A glutamate on a strand of diphthamide biosynthesis protein 3, from Basidiomycota, sits amid a run of acidic residues, near a patch of tyrosine, proline and leucine. This is the site for our binder, an antibody Fv.

Here is the target: MVAYYDEVEIEDMVFDDVKGVYHYPCPCGDRFEISKAQLANYEDVATCPSCSLIIRVVYDPLDFEDEDTGSTTENESEAEDTNLKKD

And here is our starting design: VH: QVQLQQSGPRLVRPSQTLSLTCAISGDSVTKKRAAWSWIRQSPSRGLEWLGRTKYSRVGFDDYAVSVKSRITVNPDTSRNQFTLQLNSVTPEDTALYYCARGGSGEAWSGIILIYWGQGTLVTVSS VL: QSALTQPASVSGSPGQSITISCTGTSSDIGSYDVVSWYQQHPDKAPKVLLYEVSKRASGVSSRFSGSKSGNTASLTISGLQAEDQADYHCSSYSSEEPLVFGGGTKLTVL

Predicted structure:
Amino acid sequence: MVAYYDEVEIEDMVFDDVKGVYHYPCPCGDRFEISKAQLANYEDVATCPSCSLIIRVVYDPLDFEDEDTGSTTENESEAEDTNLKKD
Amino acid sequence: QVQLQQSGPRLVRPSQTLSLTCAISGDSVTKKRAAWSWIRQSPSRGLEWLGRTKYSRVGFDDYAVSVKSRITVNPDTSRNQFTLQLNSVTPEDTALYYCARGGSGEAWSGIILIYWGQGTLVTVSS
Amino acid sequence: QSALTQPASVSGSPGQSITISCTGTSSDIGSYDVVSWYQQHPDKAPKVLLYEVSKRASGVSSRFSGSKSGNTASLTISGLQAEDQADYHCSSYSSEEPLVFGGGTKLTVL
């Protein structure tokens, strides 16, 4: 079991409306992230994209029942197009 | 202004439990994002972090490896204080003990220690 | 033993600049930007001077500055004054333990 750097309540994280993720500062200089889709899928660990530290997020899963748990949008989202690739 | 006032015995016998209290004024032990820490200082080891507690709906504690089997740090919301208990002490636990609080506007969870108690010198001796 | 290495003592004359080093490893100073410096006068608790490598705590003179390069952090005190005579401690986050300290440096002002 990896030890948590910190445990934070979701109300203390900052939400980025554009990306759909919650942020919290990391001691490595980057930020921990967790998406609404992850929270809706009962994930309570925010990770840092630049280092291996993790934090536990305290939240009520019922606040996220209506989120899409498979993808944060259609990203397919981001895919533009291509899709047909194979598609 | 936040102030930390320490209390507790100055002499503890080997094998007993060392108990110290840190009373908080000017703020609450339940303050969000604040971590409450104990540090000790001795001539041979300098400053040594012992552990921290952070208030949340679940609670978060973290302890130094060297004392993890013997230490407990607890908030006491009814008295607005937090405590240190260190079990099974030996003369190597003789030190000047400090309580401290990290900054609440930073996300560093007790890594940066802004407010310090006055210190309590504890001697462990028969 | 101290996880971070500081010189045991440094000295300087009033008006001069001095630098105190704090050397760790890639497990602490090398990987994390949360180095802090504390000043401690005799019989007093430590007082934070700098945090996050170079940020000054509230009320701390601009004579105190900090930096790091690789695994070594530095505290520089310019315009040295008699009241700067004290012990100075560095600290950092470490991957093995949330807070590690240096052994301390005694600054003497001649």

All the structures and binding changes we follow are computed predictions, not experimental observations. Binder residues carry H: or L: for the heavy or light chain, target residues have no prefix, and numbering is sequential along each chain. Each candidate is made from the best design so far, the parent sequence.

## Candidate 1

We begin in CDR-H2 with H:Ser56Asp, replacing a serine that hydrogen-bonds to Glu7. Against the parent sequence, this is predicted to leave a far poorer binder. No reliable pose emerges, but a carboxylate beside Glu7 plausibly brings both repulsion and crowding.

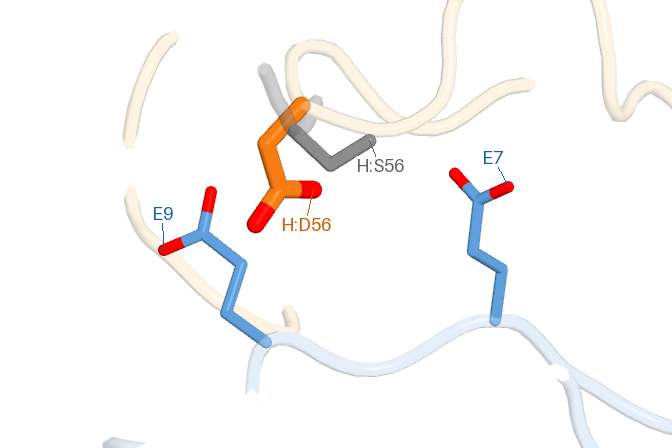
H:Ser56Asp is overlaid on the parent's pose near Glu7 and Glu9, with the old side chain gray, the new one orange and target residues blue. Only one of the repeated predictions is pictured each time, with dashes for its possible hydrogen bonds; the text counts only contacts that most of the models share.

## Candidate 2

L:Asp33Gln + L:Val34Phe changes two CDR-L1 residues that meet Pro27, through a backbone hydrogen bond and packing respectively. Predicted binding drops. The binder's placement is uncertain, and we cannot separate the two effects.

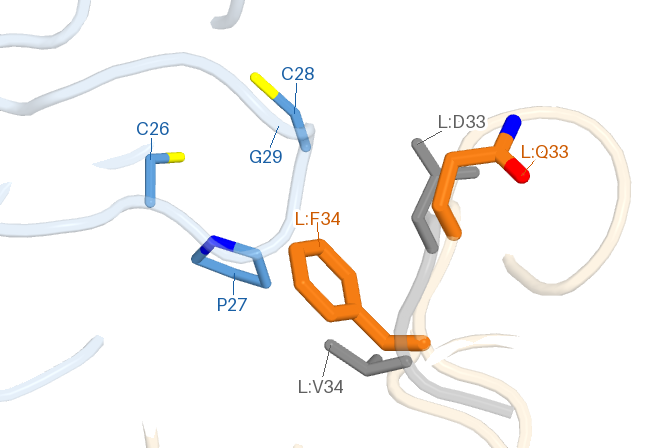
L:Asp33Gln + L:Val34Phe is overlaid on the parent's pose around Pro27 and Cys28.

## Candidate 3

In CDR-H3, H:Trp108Gln replaces a ring lying against Pro25, Cys26 and Pro27. In the model, this variant seems to bind more strongly, and it becomes the parent sequence.

The glutamine makes no lasting contact, and the binder shifts. H:Lys32 gains a salt bridge to Asp12, while H:Arg52 and H:Phe60 reach Tyr4; some packing on Tyr24, Pro27 and Cys28 goes. Perhaps the bulky indole prevents a better fit elsewhere.

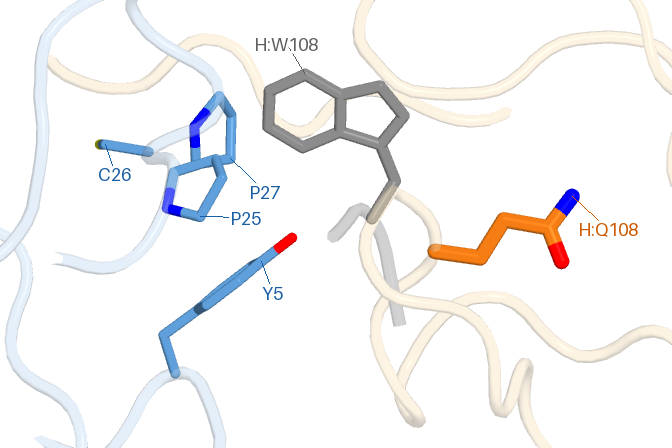
H:Trp108Gln appears with Tyr5, Pro25, Cys26 and Pro27.

## Candidate 4

L:Tyr93Phe alters a CDR-L3 tyrosine that touches Ala3, Tyr5 and Leu53 and hydrogen-bonds to the Ala3 backbone. The computed verdict is neutral, so the parent stays. Phenylalanine keeps the packing and adds Tyr4, which may offset the lost bond.

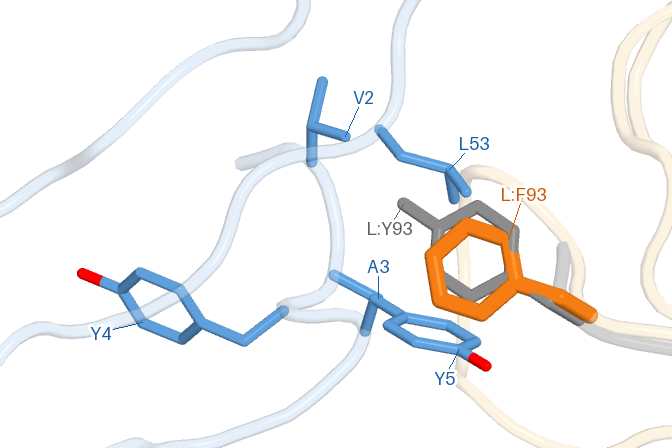
L:Tyr93Phe sits among Ala3, Tyr4, Tyr5 and Leu53.

## Candidate 5

Now take H:Phe60Tyr + L:Ser31Asp. The CDR-H2 phenylalanine rests against Tyr4, Asp6 and Glu7, and the CDR-L1 serine grazes Cys51. The pair is predicted to make a much poorer binder, with no dependable pose. A crowded hydroxyl or extra negative charge could be responsible.

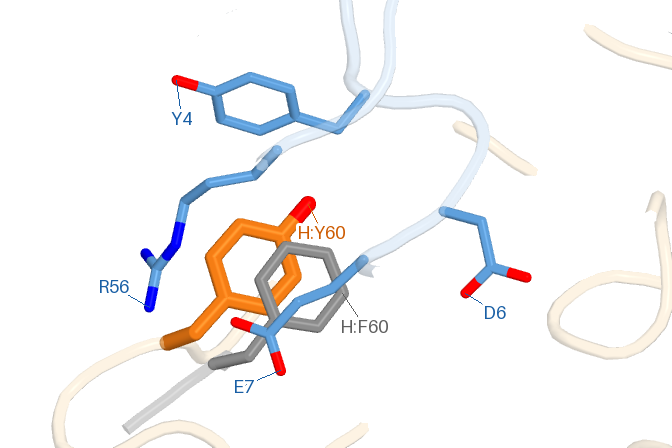
H:Phe60Tyr is superimposed on the parent's pose beside Tyr4, Asp6 and Glu7.

## Candidate 6

H:Phe60Leu changes only that ring over Tyr4, Asp6 and Glu7. Modelled binding falls. Leucine retains just Glu7, and a backbone hydrogen bond between H:Glu106 and Tyr24 disappears. A flat ring probably covers this surface better than a branched chain.

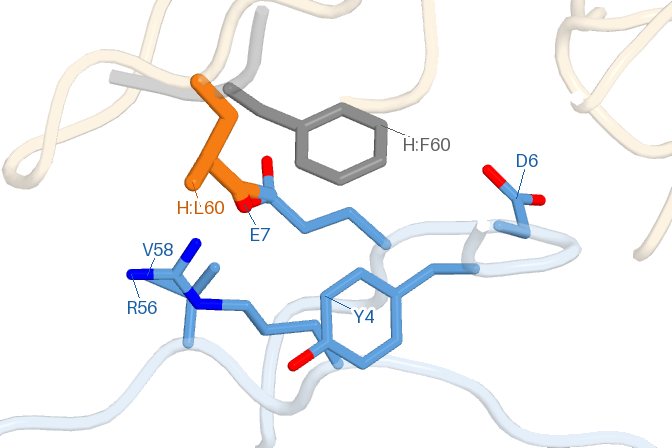
H:Phe60Leu is shown with Tyr4, Asp6, Glu7, Arg56 and Val58.

## Candidate 7

Back in CDR-H3, H:Ser109Arg lengthens a residue nestled against Tyr5. The variant is expected to bind less strongly than the parent sequence. It makes a backbone hydrogen bond with Tyr5, but the H:Glu106 link to Tyr24 is lost, suggesting that arginine's bulk disturbs the loop.

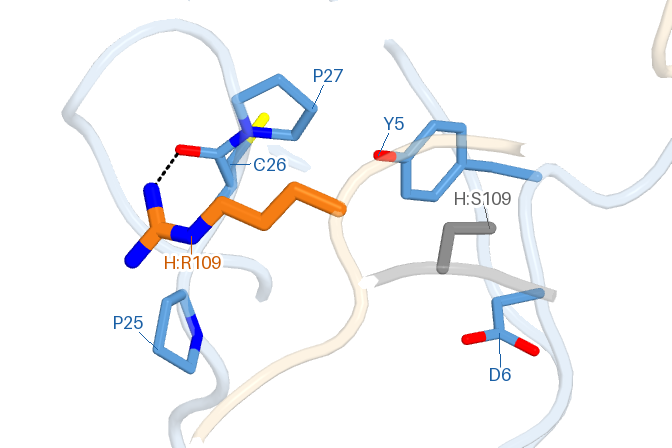
H:Ser109Arg appears near Tyr5, Asp6 and Pro27.

## Candidate 8

H:Lys54Tyr + L:Tyr93Ile involves both chains. The CDR-H2 lysine forms a salt bridge with Asp6 and bonds to the Glu7 backbone; the tyrosine meets Ala3, Tyr5 and Leu53. The prediction is strongly unfavorable, and the pose is unresolved. Losing the charge pair, the aromatic packing or both could explain it.

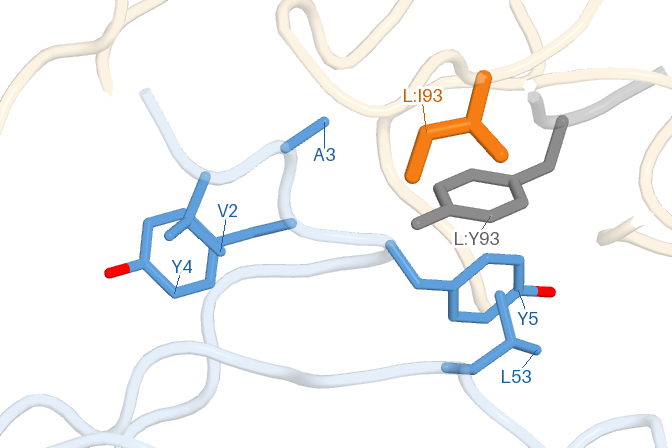
L:Tyr93Ile is drawn with Ala3, Tyr5 and Leu53.

## Candidate 9

H:Ser56Met revisits a serine that now only brushes Glu7. Against the parent sequence, it is predicted to give a far weaker binder, without a trustworthy pose. Since both aspartate and uncharged methionine fare badly, space here is probably tight.

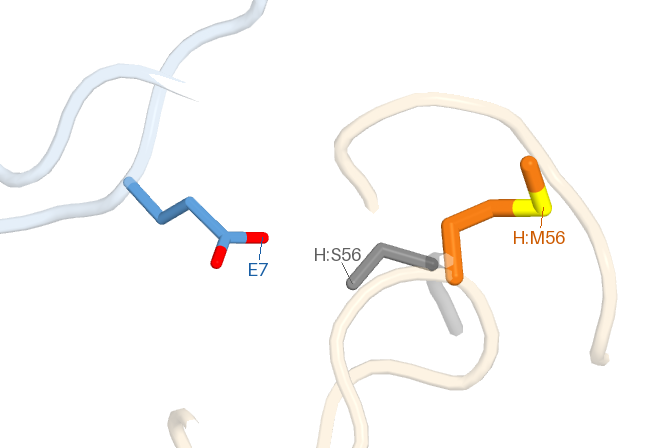
H:Ser56Met is placed on the parent's pose next to Glu7.

## Candidate 10

In CDR-L3, L:Glu96Phe + L:Pro98Met replaces two residues that skim Ala3, the proline also skimming Tyr4. Computed binding drops sharply, and no clear pose results. Such faint contacts hardly explain the loss, though proline may help shape the loop.

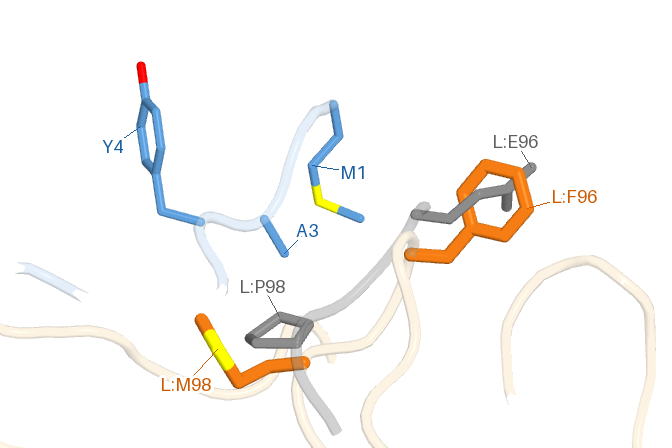
L:Glu96Phe + L:Pro98Met is shown with Met1, Ala3 and Tyr4.

## Candidate 11

Next comes H:Gly59His + H:Phe60Glu. The glycine has a backbone hydrogen bond with Arg56, and the ring covers Tyr4, Asp6 and Glu7. This variant seems, by prediction, to bind far less strongly. Its pose is uncertain; a carboxylate among target acids is a likely liability, although histidine may contribute.

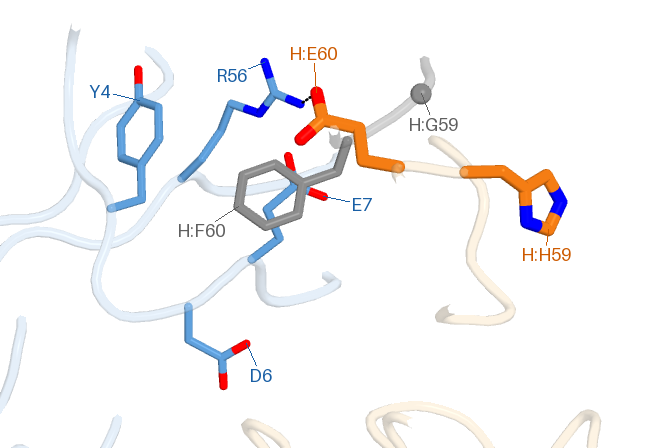
H:Gly59His + H:Phe60Glu appears with Tyr4, Asp6, Glu7 and Arg56.

## Candidate 12

H:Arg33Lys + H:Ala107Gly changes a CDR-H1 arginine salt-bridged to Asp12 and a CDR-H3 alanine with no stable contact. The computed call is favorable, and both mutations join the parent sequence.

Lysine scarcely reaches Asp12, glycine finds no steady partner, and H:Glu106 loses Tyr24, while L:Pro98 settles against Ala3. These contacts do not explain the gain, and neither mutation can take the credit alone.

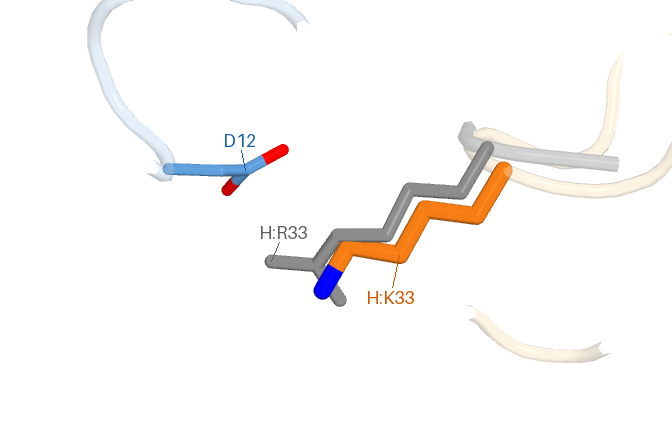
H:Arg33Lys is drawn beside Asp12.

## Candidate 13

H:Gly59Trp + L:Tyr93Phe replaces the glycine bonded to Arg56 and the tyrosine against Ala3, Tyr5 and Leu53. Together they are predicted to make a better binder, and we carry both forward.

Tryptophan has no persistent contact, while phenylalanine again trades its hydrogen bond for packing on Tyr4. H:Lys54 gains a salt bridge to Glu7 and H:Arg57 one to Glu11; H:Ser56 switches from Glu7 to Glu9, and H:Arg52 releases the target backbone. Because L:Tyr93Phe alone is neutral in an earlier parent, tryptophan may be repositioning CDR-H2, but we never see it tested alone.

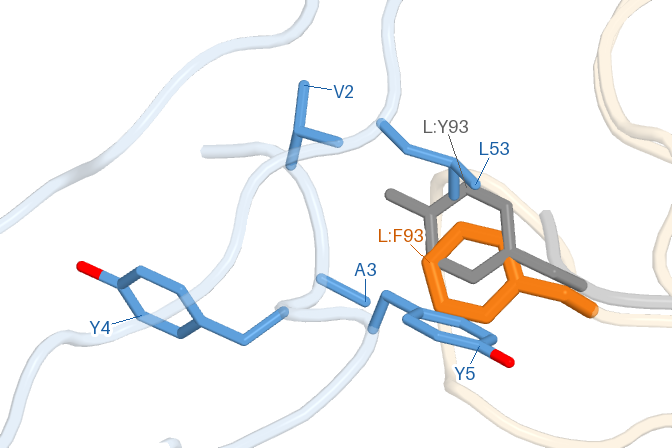
L:Tyr93Phe appears with Val2, Ala3, Tyr4, Tyr5 and Leu53.

## Candidate 14

L:Tyr32Phe removes the hydroxyl from a CDR-L1 ring resting on Ser52 and Leu53. Predicted binding stays level, so we keep tyrosine. Both contacts survive, and L:Glu52 gains a hydrogen bond to Tyr5. The hydroxyl looks dispensable.

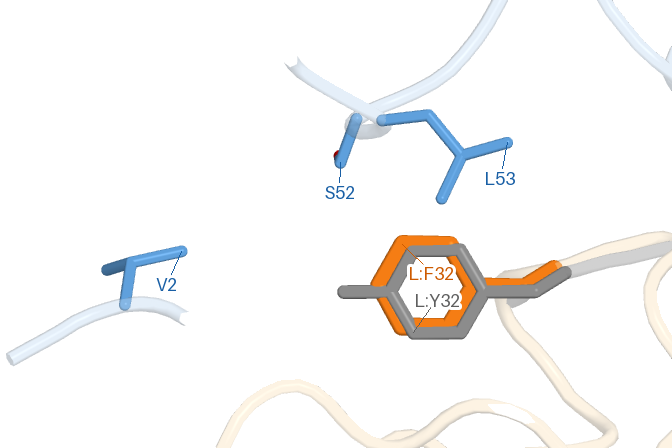
L:Tyr32Phe is shown near Val2, Ser52 and Leu53.

## Candidate 15

H:Gly107Glu puts an acid where glycine lightly touches Tyr24. The modelled variant binds about as strongly as the parent sequence, which stays. Glutamate makes no lasting contact, presumably keeping its charge clear of the target.

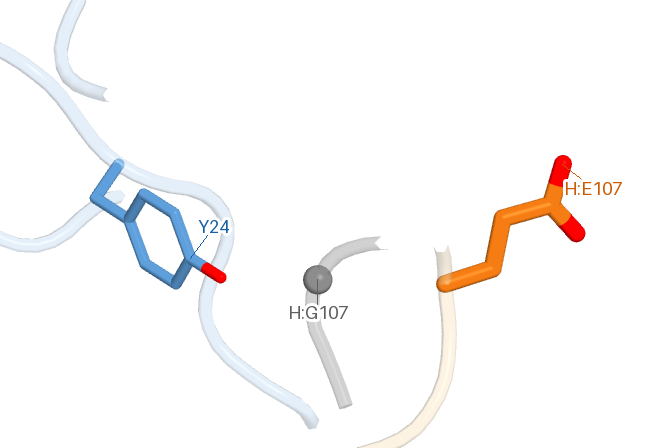
H:Gly107Glu is drawn with Tyr24.

## Candidate 16

L:Ser31Gly removes a side chain at the fringe of Cys51 and Ser52. The predicted effect is neutral, and the parent stands. Those faint contacts fade, so they probably contribute little.

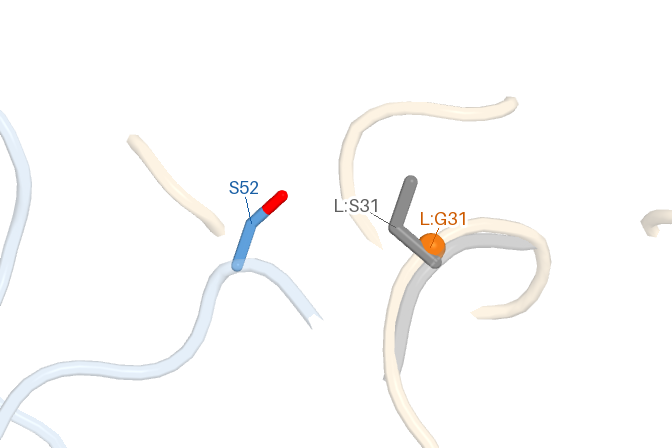
L:Ser31Gly appears beside Ser52.

## Candidate 17

L:Ser31Ala + L:Tyr32Val changes that same fringe serine and the ring on Ser52 and Leu53. The pair is predicted to leave a poorer binder. Alanine keeps the serine's light touch, but valine loses Ser52, and new packing by H:Lys54 on Glu7 and L:Val34 on Leu53 apparently cannot compensate. With glycine tolerated in place of L:Ser31, the missing ring is the likelier cause.

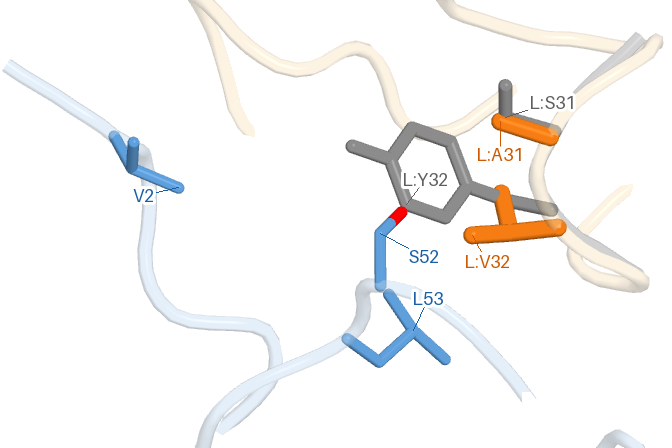
L:Ser31Ala + L:Tyr32Val is shown with Val2, Ser52 and Leu53.

## What this target wants

Our best design is candidate 13, carrying H:Arg33Lys + H:Gly59Trp + H:Ala107Gly + H:Trp108Gln + L:Tyr93Phe. It is predicted to bind far better than the start, with moderate confidence in the modelled interface.

Its sequence is: VH: QVQLQQSGPRLVRPSQTLSLTCAISGDSVTKKKAAWSWIRQSPSRGLEWLGRTKYSRVWFDDYAVSVKSRITVNPDTSRNQFTLQLNSVTPEDTALYYCARGGSGEGQSGIILIYWGQGTLVTVSS VL: QSALTQPASVSGSPGQSITISCTGTSSDIGSYDVVSWYQQHPDKAPKVLLYEVSKRASGVSSRFSGSKSGNTASLTISGLQAEDQADYHCSSFSSEEPLVFGGGTKLTVL

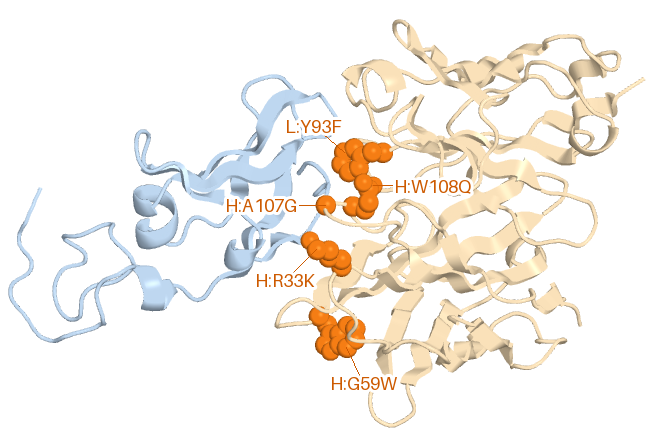
The whole complex shows the target in pale blue, the binder in pale orange and side chains changed from the start as orange spheres.

The predictions favor positive charge facing the acidic run: H:Lys54 at Asp6 and Glu7, H:Lys32 at Glu9 and Asp12, and H:Arg57 at Glu11, though this rests mainly on contacts. Alongside them, they favor a small H:Ser56 and an aromatic H:Phe60. Around Tyr5 and Leu53, they favor rings at L:Tyr32 and L:Phe93, with hydroxyls optional. In CDR-H3, they prefer H:Gln108 to tryptophan and H:Ser109 to arginine.

They argue against bringing acids or extra bulk to H:Ser56, stripping the rings at H:Phe60, L:Tyr32 or L:Phe93, and assuming that lightly touching CDR-L3 residues are free to change.